The target is an SHSP domain-containing protein from Verrucomicrobiota: MEYFTRKAYEATQAPKGRKAWHQLEKQYTTHLRSINPLLKDGWRSVATQDLSDEVLQVAERPAFDQVILELESHVLILRGVRQARLPEPTVEPPSWICHEIHVVDDDTVELKVLLSEGEIRVTAEEARIYCSDAGAFRRTA

The starting binder is an antibody Fv: VH: QVQLQQSGDDLVKPGASVKLSCKASGYLFTGYYIDWIKQRPGQGLEWIGRIFPRRGNTYYNEIFKGKATLTVDISSSTAYIQLSSLSSEDSAVYFCARYDSWNLKMAYWGQGTSVTVSS VL: DIQMTQSPASLSASVGETVTITCRTSGDVSSVVAWYQQKQGKSPQLLVYNTDNLADGVPSRFSGSGSVTQYTLKISSLQPEDFGNYYCQHFFSPPLTFGGGTKVEIK

This is the structural model for those sequences.
Amino acid sequence: MEYFTRKAYEATQAPKGRKAWHQLEKQYTTHLRSINPLLKDGWRSVATQDLSDEVLQVAERPAFDQVILELESHVLILRGVRQARLPEPTVEPPSWICHEIHVVDDDTVELKVLLSEGEIRVTAEEARIYCSDAGAFRRTA
Amino acid sequence: QVQLQQSGDDLVKPGASVKLSCKASGYLFTGYYIDWIKQRPGQGLEWIGRIFPRRGNTYYNEIFKGKATLTVDISSSTAYIQLSSLSSEDSAVYFCARYDSWNLKMAYWGQGTSVTVSS
Amino acid sequence: DIQMTQSPASLSASVGETVTITCRTSGDVSSVVAWYQQKQGKSPQLLVYNTDNLADGVPSRFSGSGSVTQYTLKISSLQPEDFGNYYCQHFFSPPLTFGGGTKVEIK
């Protein structure tokens, strides 16, 4: 995480840390504006989606080139995965605190996620995000 | 301790269907894919497909589409494979294995179930 | 689909010898290759994953290497318990195919 570090998050227990966190939010918003022209549609959707406080139900990698992140009300599917670091499955899954999007090269973007416990890092070519409707978890494009 | 206990061997007639089970214990069943692998007598390993218990989503090897159907019962921590329209080419040992998305490996295998299709 | 071409199909070796088994892939599999040992009538046992990571409890005489489209399992100083069948598998994208196998026999 370049903006929303674990240390910065832990400091939000005090007013000075919360003020610092709001400054990081402003800096990250500037970063998002600067990279937006470089992002493909799916990555733009991920970049603007508020997922805070959602429980990460599953982080799975069905194969090397695909990652699926299931949240309480959203599913994020990443394709053309080049690198991934995911948390192991647990009985008590962590909550999503926030995420950052960073352009790596012409074809790939990095997603960094700060969880209540642990982090996610995925570098991928494509991303798609879906709302989890009643009875319809997976949708084909 | 992770364990995958498979159902007993089966003798079946051509054209019938069979449903094999793989009961998991010692880990969070909903957090890992279960893979199914076929091995004909004296032959190599063939990847059939996988199922993710939490969502029921599947990936199949194309050559097994229409032959194999993968399902799960979360309440009993059991994965199933149903084989349809059985022929002599379906006579094999069928393994289940737990796929670890974290490390991209399959370290835990069931003991295998032998299916024999006799005329 | 990515094909795994394993060679040799069989080999004969004496206890104490070093043997090498090779898998060639039809496309770049980004080093996500595993190796298994299977003894007659038993389930496969994981030896190596992600090219060069030794599975828990596997003797250090087993080692893996390779990149892109060529991967190798090396067994140094063969022991009597090492005779059996060996398979490679990739995890790059479905189908997650196996190699055709290598039978390692006592000379």
């Amino acid at each position: 995480m370049e903006y929303f570090t674990r240390k910065a998050y832990e400091a939000t227990q005090a007013p000075k840390g919360r003020k610092a966190w709001h400054q990081l939010e402003k800096q990250y918003t500037t970063h998002l504006r600067s990279i937006n022209p470089l992002l493909k549609d799916g990555w733009r959707s991920v970049a603007t989606q508020d997922l805070s406080d959602e429980v990460l139900q599953v982080a799975e990698r069905p194969a090397f080139d695909q990652v699926i992140l299931e949240l309480e009300s959203h599913v994020l599917i990443l394709r053309g995965v080049r690198q991934a670091r995911l948390p192991e499955p647990t009985v008590e899954p962590p909550s999503w605190i926030c995420h950052e999007i960073h352009v790596v090269d012409d074809d790939t973007v990095e997603l960094k996620v700060l969880l209540s416990e642990g982090e996610i890092r995925v570098t991928a070519e494509e991303a798609r995000i879906y709302c989890s409707d009643a009875g319809a978890f997976r949708r084909t494009a | 301790q992770v364990q995958l206990q498979q159902s007993g061997d089966d003798l079946v007639k051509p054209g019938a269907s069979v449903k094999l089970s793989c009961k998991a214990s010692g880990y969070l069943f909903t957090g890992y894919y279960i893979d199914w692998i076929k091995q004909r007598p004296g032959q190599g390993l063939e990847w059939i497909g996988r199922i993710f218990p939490r969502r029921g989503n599947t990936y199949y090897n194309e050559i097994f589409k229409g032959k194999a159907t993968l399902t799960v019962d979360i309440s009993s921590s059991t994965a199933y494979i149903q084989l349809s329209s059985l022929s002599s080419e379906d006579s094999a040992v069928y393994f289940c294995a737990r796929y670890d998305s974290w490390n991209l490996k399959m370290a835990y295998w069931g003991q295998g179930t032998s299916v024999t299709v006799s005329s | 689909d990515i094909q795994m071409t394993q060679s040799p199909a069989s080999l004969s070796a004496s206890v104490g010898e070093t043997v090498t088994i090779t898998c060639r892939t039809s496309g770049d599999v980004s080093s996500v290759v595993a190796w298994y040992q299977q003894k007659q009538g038993k389930s496969p046992q994981l030896l190596v994953y992600n090219t060069d990571n030794l599975a828990d409890g596997v003797p250090s005489r087993f080692s893996g290497s390779g990149s892109v489209t060529q991967y190798t399992l090396k067994i140094s100083s063969l022991q009597p318990e090492d005779f059996g069948n060996y398979y490679c598998q990739h995890f790059f994208s479905p189908p997650l195919t196996f190699g055709g196998g290598t039978k390692v026999e006592i000379k």

The site centres on target residues 57 to 70, where a strand carrying Val58 and Glu60 leads through a loop, Arg61 to Asp65, into another strand carrying Ile68 and Glu70. At the start, heavy CDR-H2 faces the two glutamates, the light chain gathers around target Phe64, and heavy CDR-H1 and CDR-H3 reach a second loop around target Pro89.

Numbering is sequential along each chain, and binder residues are marked heavy or light. All structures and outcomes here are computed, and none is confirmed by experiment.

## Mutant 1: heavy 55

Changing heavy arginine 55 to serine increases predicted affinity. The arginine forms salt bridges with target Glu60 and Glu70, whereas the serine lies against Val58 and hydrogen-bonds to Glu60. Heavy Asn57 and Tyr59 now bond to that glutamate too, which may outweigh the lost interactions, including heavy Arg54's salt bridge to target Glu70. This becomes the running best.

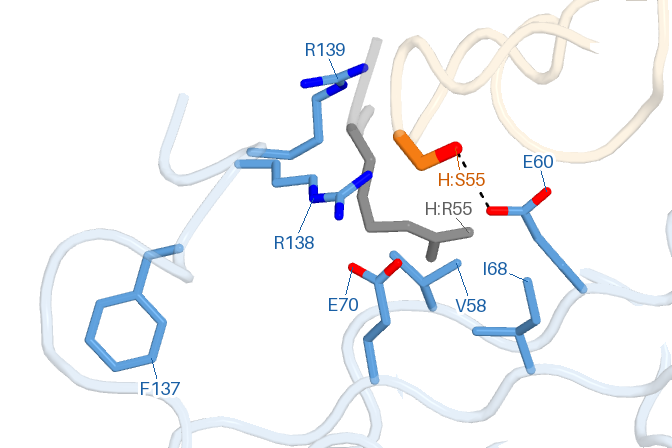
Heavy arginine 55 (gray) to serine (orange), with target residues including Val58, Glu60 and Glu70 in blue. Only one of the repeated predictions is pictured each time, with dashes for its possible hydrogen bonds; only those that persist from model to model count as bonds in the text.

## Mutant 2: heavy 31

Heavy glycine 31 to phenylalanine is predicted to stabilize the complex. Glycine only grazes target Pro89, while the ring rests on both Pro89 and Thr90. Aromatic rings pair well with proline, which probably compensates for heavy Leu28 losing its own contact there. The edit is carried forward.

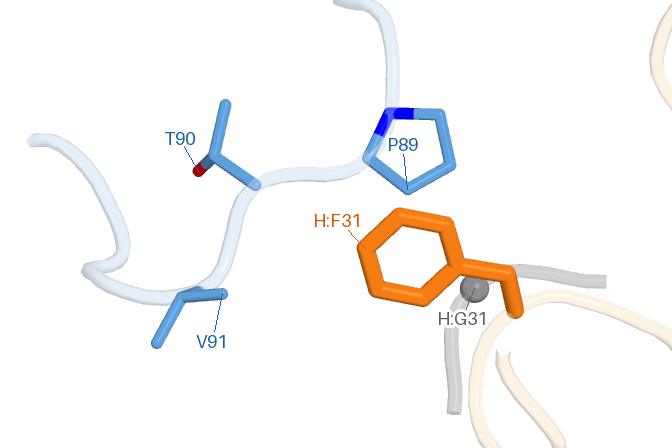
Heavy glycine 31 to phenylalanine, beside target Pro89, Thr90 and Val91.

## Mutant 3: heavy 33 and 55, light 92

With heavy tyrosine 33 to valine, heavy serine 55 to glutamate and light phenylalanine 92 to isoleucine, the modelled interaction gets far weaker. No reliable pose emerges, so any explanation rests on the old contacts. Valine cannot supply the tyrosine's hydrogen bond to target Glu60, and the new glutamate would bring negative charge beside that same acid.

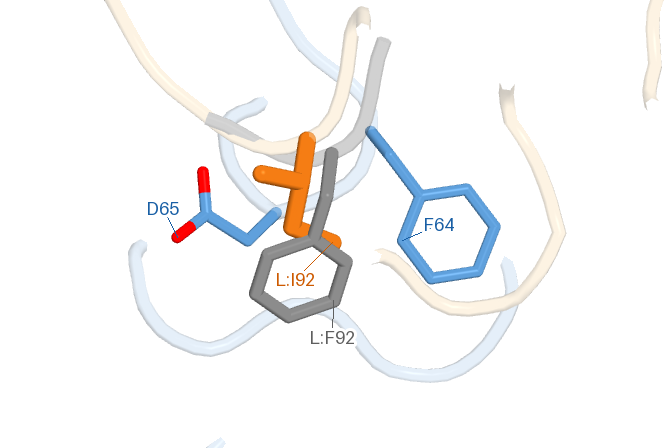
Light phenylalanine 92 to isoleucine, with target Phe64 and Asp65.

## Mutant 4: heavy 50, 52 and 104

Heavy arginine 50 to leucine, phenylalanine 52 to tryptophan and leucine 104 to valine make the Fv much less likely to bind, by the model. The original residues respectively bond to the backbone of target Pro62, cover Val58 and Glu60, and touch Phe64. The mutant cannot be placed with confidence, so a lost hydrogen bond and crowding by tryptophan are only plausible causes.

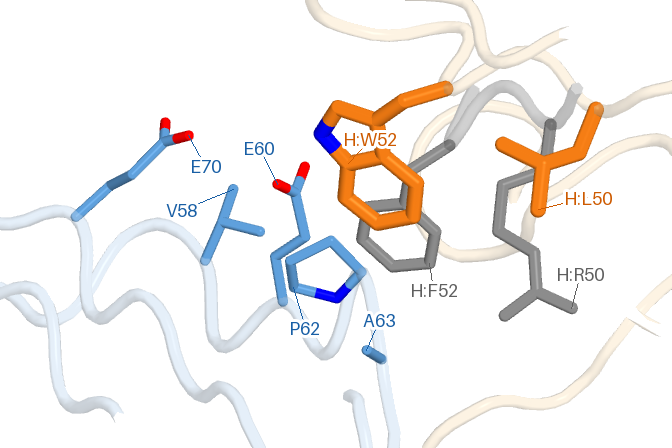
Heavy phenylalanine 52 to tryptophan and arginine 50 to leucine, near target Val58, Glu60 and Pro62.

## Mutant 5: heavy 31, 54 and 102

Heavy phenylalanine 31 to tyrosine, arginine 54 to glutamine and tryptophan 102 to glutamine leave predicted affinity about level. Tyrosine keeps a ring on target Pro89. The arginine's bond to the target Thr90 backbone disappears, as does the tryptophan's glancing contact with that loop, so neither seems essential here. The running best stays.

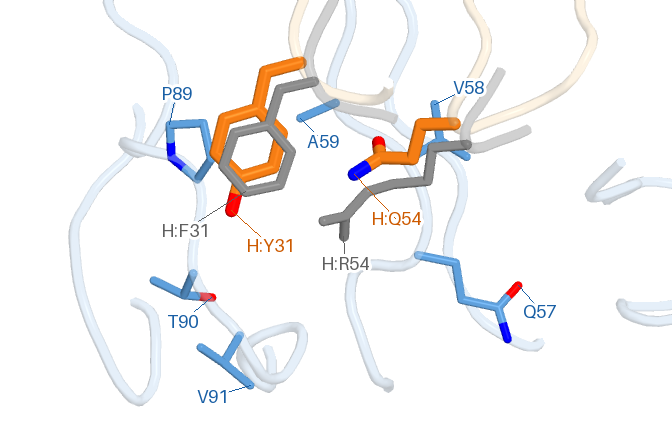
Heavy arginine 54 to glutamine and phenylalanine 31 to tyrosine, with target Gln57, Val58, Pro89 and Thr90.

## Mutant 6: heavy 57, light 32 and 91

Predicted affinity decreases sharply with heavy asparagine 57 to aspartate, light valine 32 to methionine and light phenylalanine 91 to tyrosine. The asparagine hydrogen-bonds to target Glu60 and Glu70, and aspartate puts a like charge beside both. Methionine still touches target Phe64, but backbone bonds from light 91 to Phe64 and from light 92 to target Asp65 are lost. Both repulsion and a loosened grip on the loop may contribute.

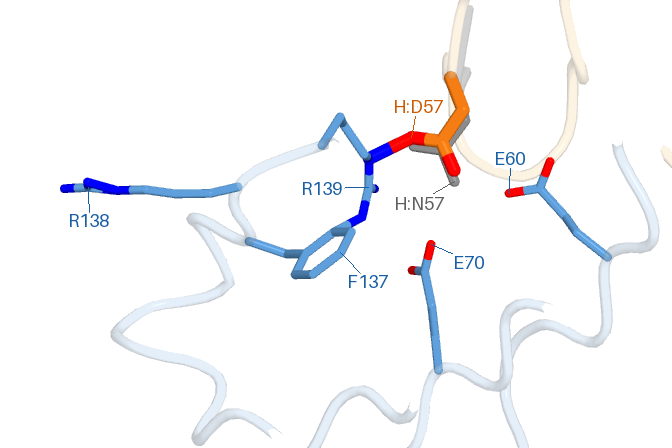
Heavy asparagine 57 to aspartate, near target Glu60, Glu70 and Arg138.

## Mutant 7: heavy 31, 55 and 57

The combination of heavy phenylalanine 31 to serine, serine 55 to arginine and asparagine 57 to arginine is inferior by the score. Both arginines form salt bridges to target Glu70, and heavy Arg57 also pairs with target Glu60. These apparently fail to make up for losing the compact hydrogen-bonding residues and the ring over target Pro89 and Thr90, although the costs cannot be separated.

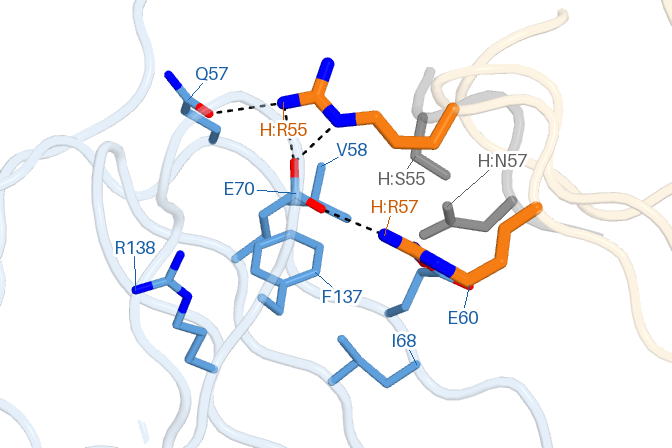
Heavy asparagine 57 to arginine and serine 55 to arginine, with target Gln57, Val58, Glu60 and Glu70.

## Mutant 8: light 93

Light serine 93 to aspartate is predicted to destabilize the complex. The serine merely brushes target Ala63 and Asp65, but its replacement puts a carboxylate close to Asp65. Repulsion is the likely cost, even at a position with so little direct contact.

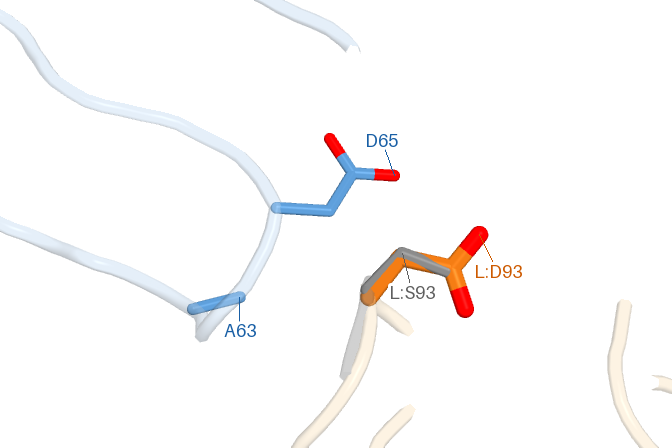
Light serine 93 to aspartate, beside target Ala63 and Asp65.

## Mutant 9: heavy 55

Heavy serine 55 to tyrosine makes the modelled interaction much weaker, and no dependable pose is found. Serine fits against target Val58 while bonding to Glu60. Tyrosine also has a hydroxyl, but carries it on a bulky ring. Together with serine's advantage over arginine, this suggests that the position needs a small residue.

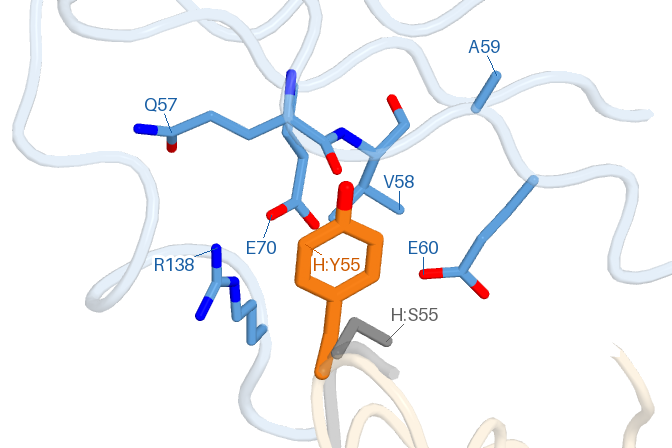
Heavy serine 55 to tyrosine, laid onto the earlier design's pose near target Val58, Glu60 and Glu70.

## Mutant 10: heavy 56

Predicted affinity hardly moves with heavy glycine 56 to leucine. Neither residue makes a lasting contact with the target, so the added hydrophobic surface presumably finds no partner. The edit is not kept.

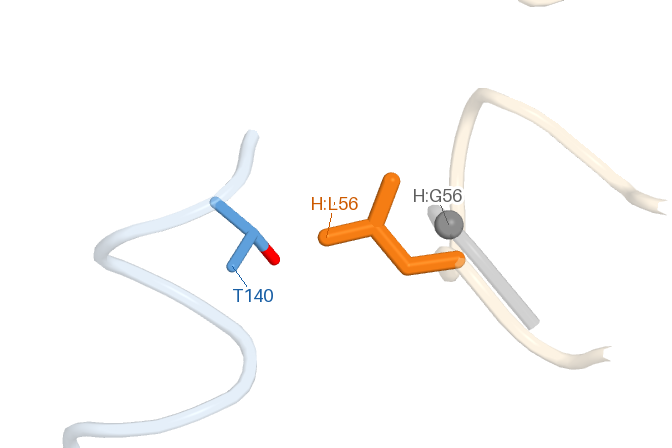
Heavy glycine 56 to leucine, with target Thr140.

## Mutant 11: heavy 52 and 104, light 94

With heavy phenylalanine 52 to tyrosine, heavy leucine 104 to phenylalanine and light proline 94 to leucine, the modelled interaction gets stronger. Heavy Tyr52 preserves the packing against target Val58 and Glu60. Heavy Phe104 reaches target Arg61 as well as Phe64, and light Leu94 covers target Pro62 as well as Ala63. Fuller packing around the loop is a reasonable explanation, though no edit is tested alone. All three enter the running best.

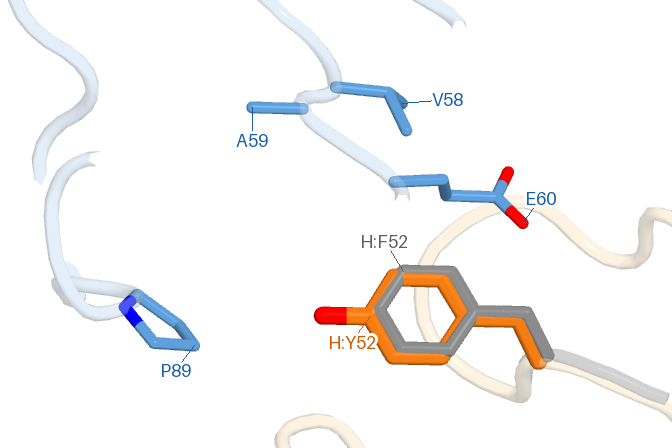
Heavy phenylalanine 52 to tyrosine, with target Val58, Ala59, Glu60 and Pro89.

## Mutant 12: light 92

Light phenylalanine 92 to leucine is about equal by the score. The hydrogen bonds to target Phe64 and Asp65 run backbone to backbone and survive the swap, and leucine still leans on Phe64. The ring therefore seems dispensable, though the running best retains it.

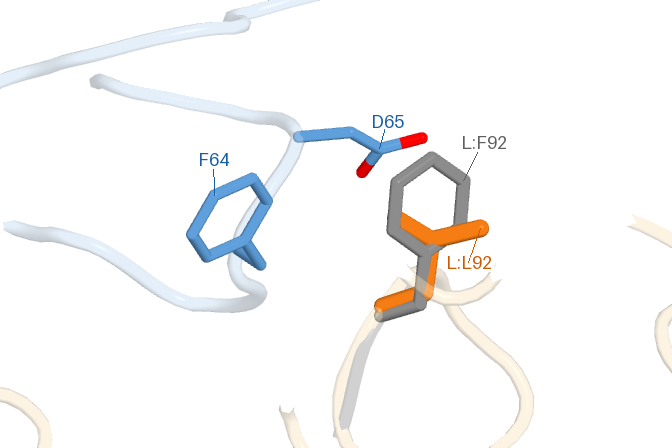
Light phenylalanine 92 to leucine, beside target Phe64 and Asp65.

## Mutant 13: heavy 33 and 99, light 94

Heavy tyrosine 33 to threonine, heavy tyrosine 99 to tryptophan and light leucine 94 to tyrosine are predicted to destabilize the complex severely. Heavy Tyr33 bonds to target Glu60 and the Arg61 backbone and lies against Pro62, and threonine keeps none of this. Heavy 99 remains marginal, while light Tyr94 gains a bond to the target Pro62 backbone but leaves Ala63. Losing heavy Tyr33 is a likely cause, but with three edits and a shifted pose it is uncertain.

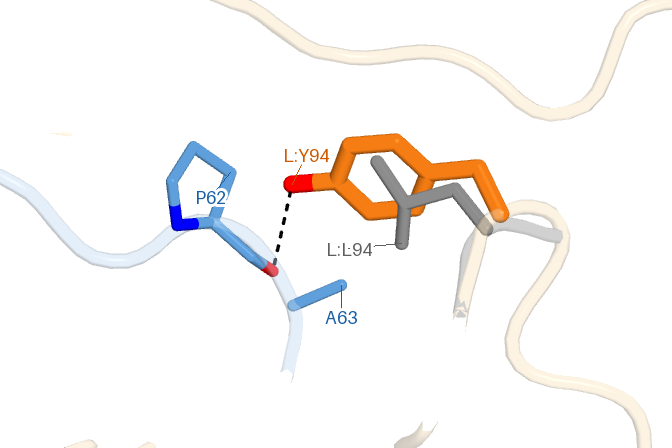
Light leucine 94 to tyrosine, with target Pro62 and Ala63.

## Mutant 14: heavy 54

After heavy arginine 54 to serine, the Fv is about as likely to bind, by the model. The bond to the target Thr90 backbone goes and serine finds no stable contact, which suggests that the bond is worth little. The running best is unchanged.

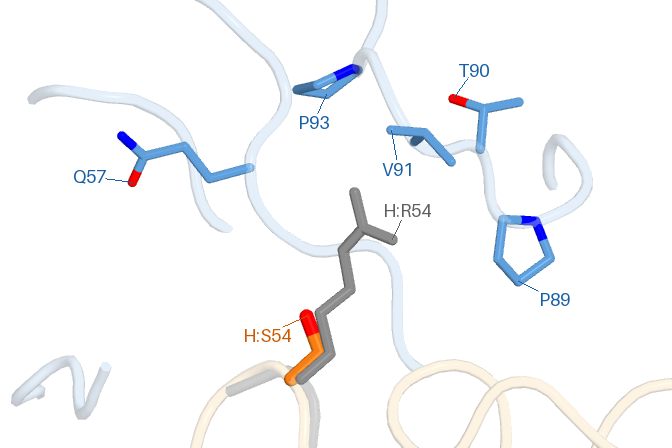
Heavy arginine 54 to serine, near target Gln57, Pro89 and Thr90.

## Mutant 15: heavy 54

Heavy arginine 54 to glutamine leaves the modelled interaction essentially unchanged and is not adopted. Glutamine only skims target Gln57 and Thr90 in place of the backbone bond, again implying that neither the bond nor the charge matters much.

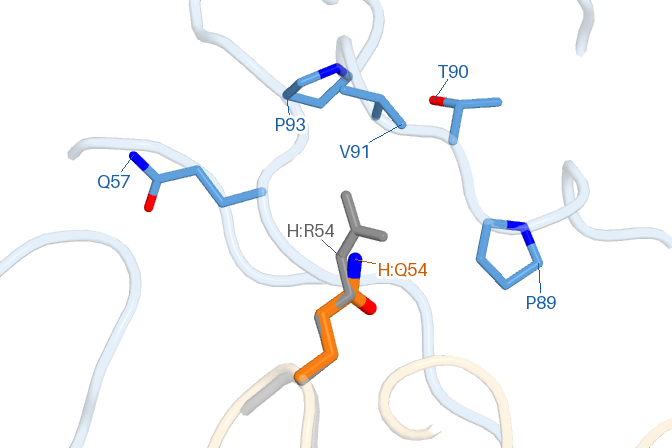
Heavy arginine 54 to glutamine, near target Gln57, Pro89 and Thr90.

## The final design

The overall best is mutant 11, with predicted affinity far above the start and a confidently modelled interface. It carries heavy Phe31, Tyr52, Ser55 and Phe104, and light Leu94: VH: QVQLQQSGDDLVKPGASVKLSCKASGYLFTFYYIDWIKQRPGQGLEWIGRIYPRSGNTYYNEIFKGKATLTVDISSSTAYIQLSSLSSEDSAVYFCARYDSWNFKMAYWGQGTSVTVSS VL: DIQMTQSPASLSASVGETVTITCRTSGDVSSVVAWYQQKQGKSPQLLVYNTDNLADGVPSRFSGSGSVTQYTLKISSLQPEDFGNYYCQHFFSLPLTFGGGTKVEIK

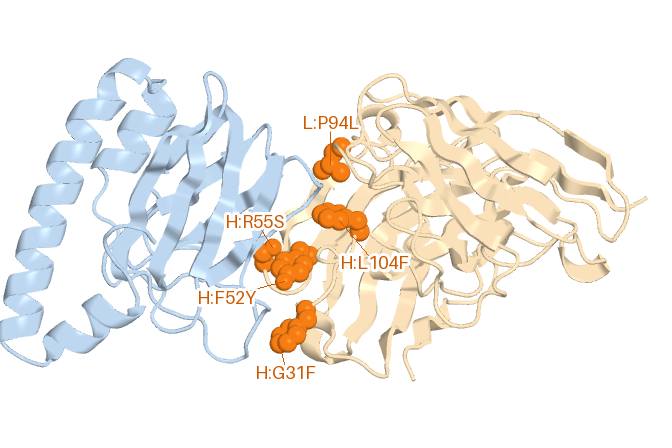
The final complex, with the target pale blue, the binder pale orange and side chains that differ from the start as orange spheres.

## What this target wants

Around target Glu60 and Glu70, the predictions favor neutral hydrogen-bond donors: a small serine at heavy 55, asparagine at heavy 57 and tyrosines at heavy 33 and 59. They also favor an aromatic ring at heavy 31 over target Pro89, and accept phenylalanine or tyrosine at heavy 52 against target Val58.

On the target loop from Arg61 to Asp65, the favored arrangement combines backbone bonds from light 91 and 92, a hydrogen bond from heavy Arg50, and sizeable hydrophobic residues at heavy 104 and light 94. Much of that evidence comes from combined edits. Heavy 54, heavy 56 and light 92 tolerate the single substitutions tried.

The predictions argue against bulk at heavy 55 and an acid at light 93. Less directly, they also disfavor acids at heavy 55 or 57 and short side chains in place of heavy Tyr33.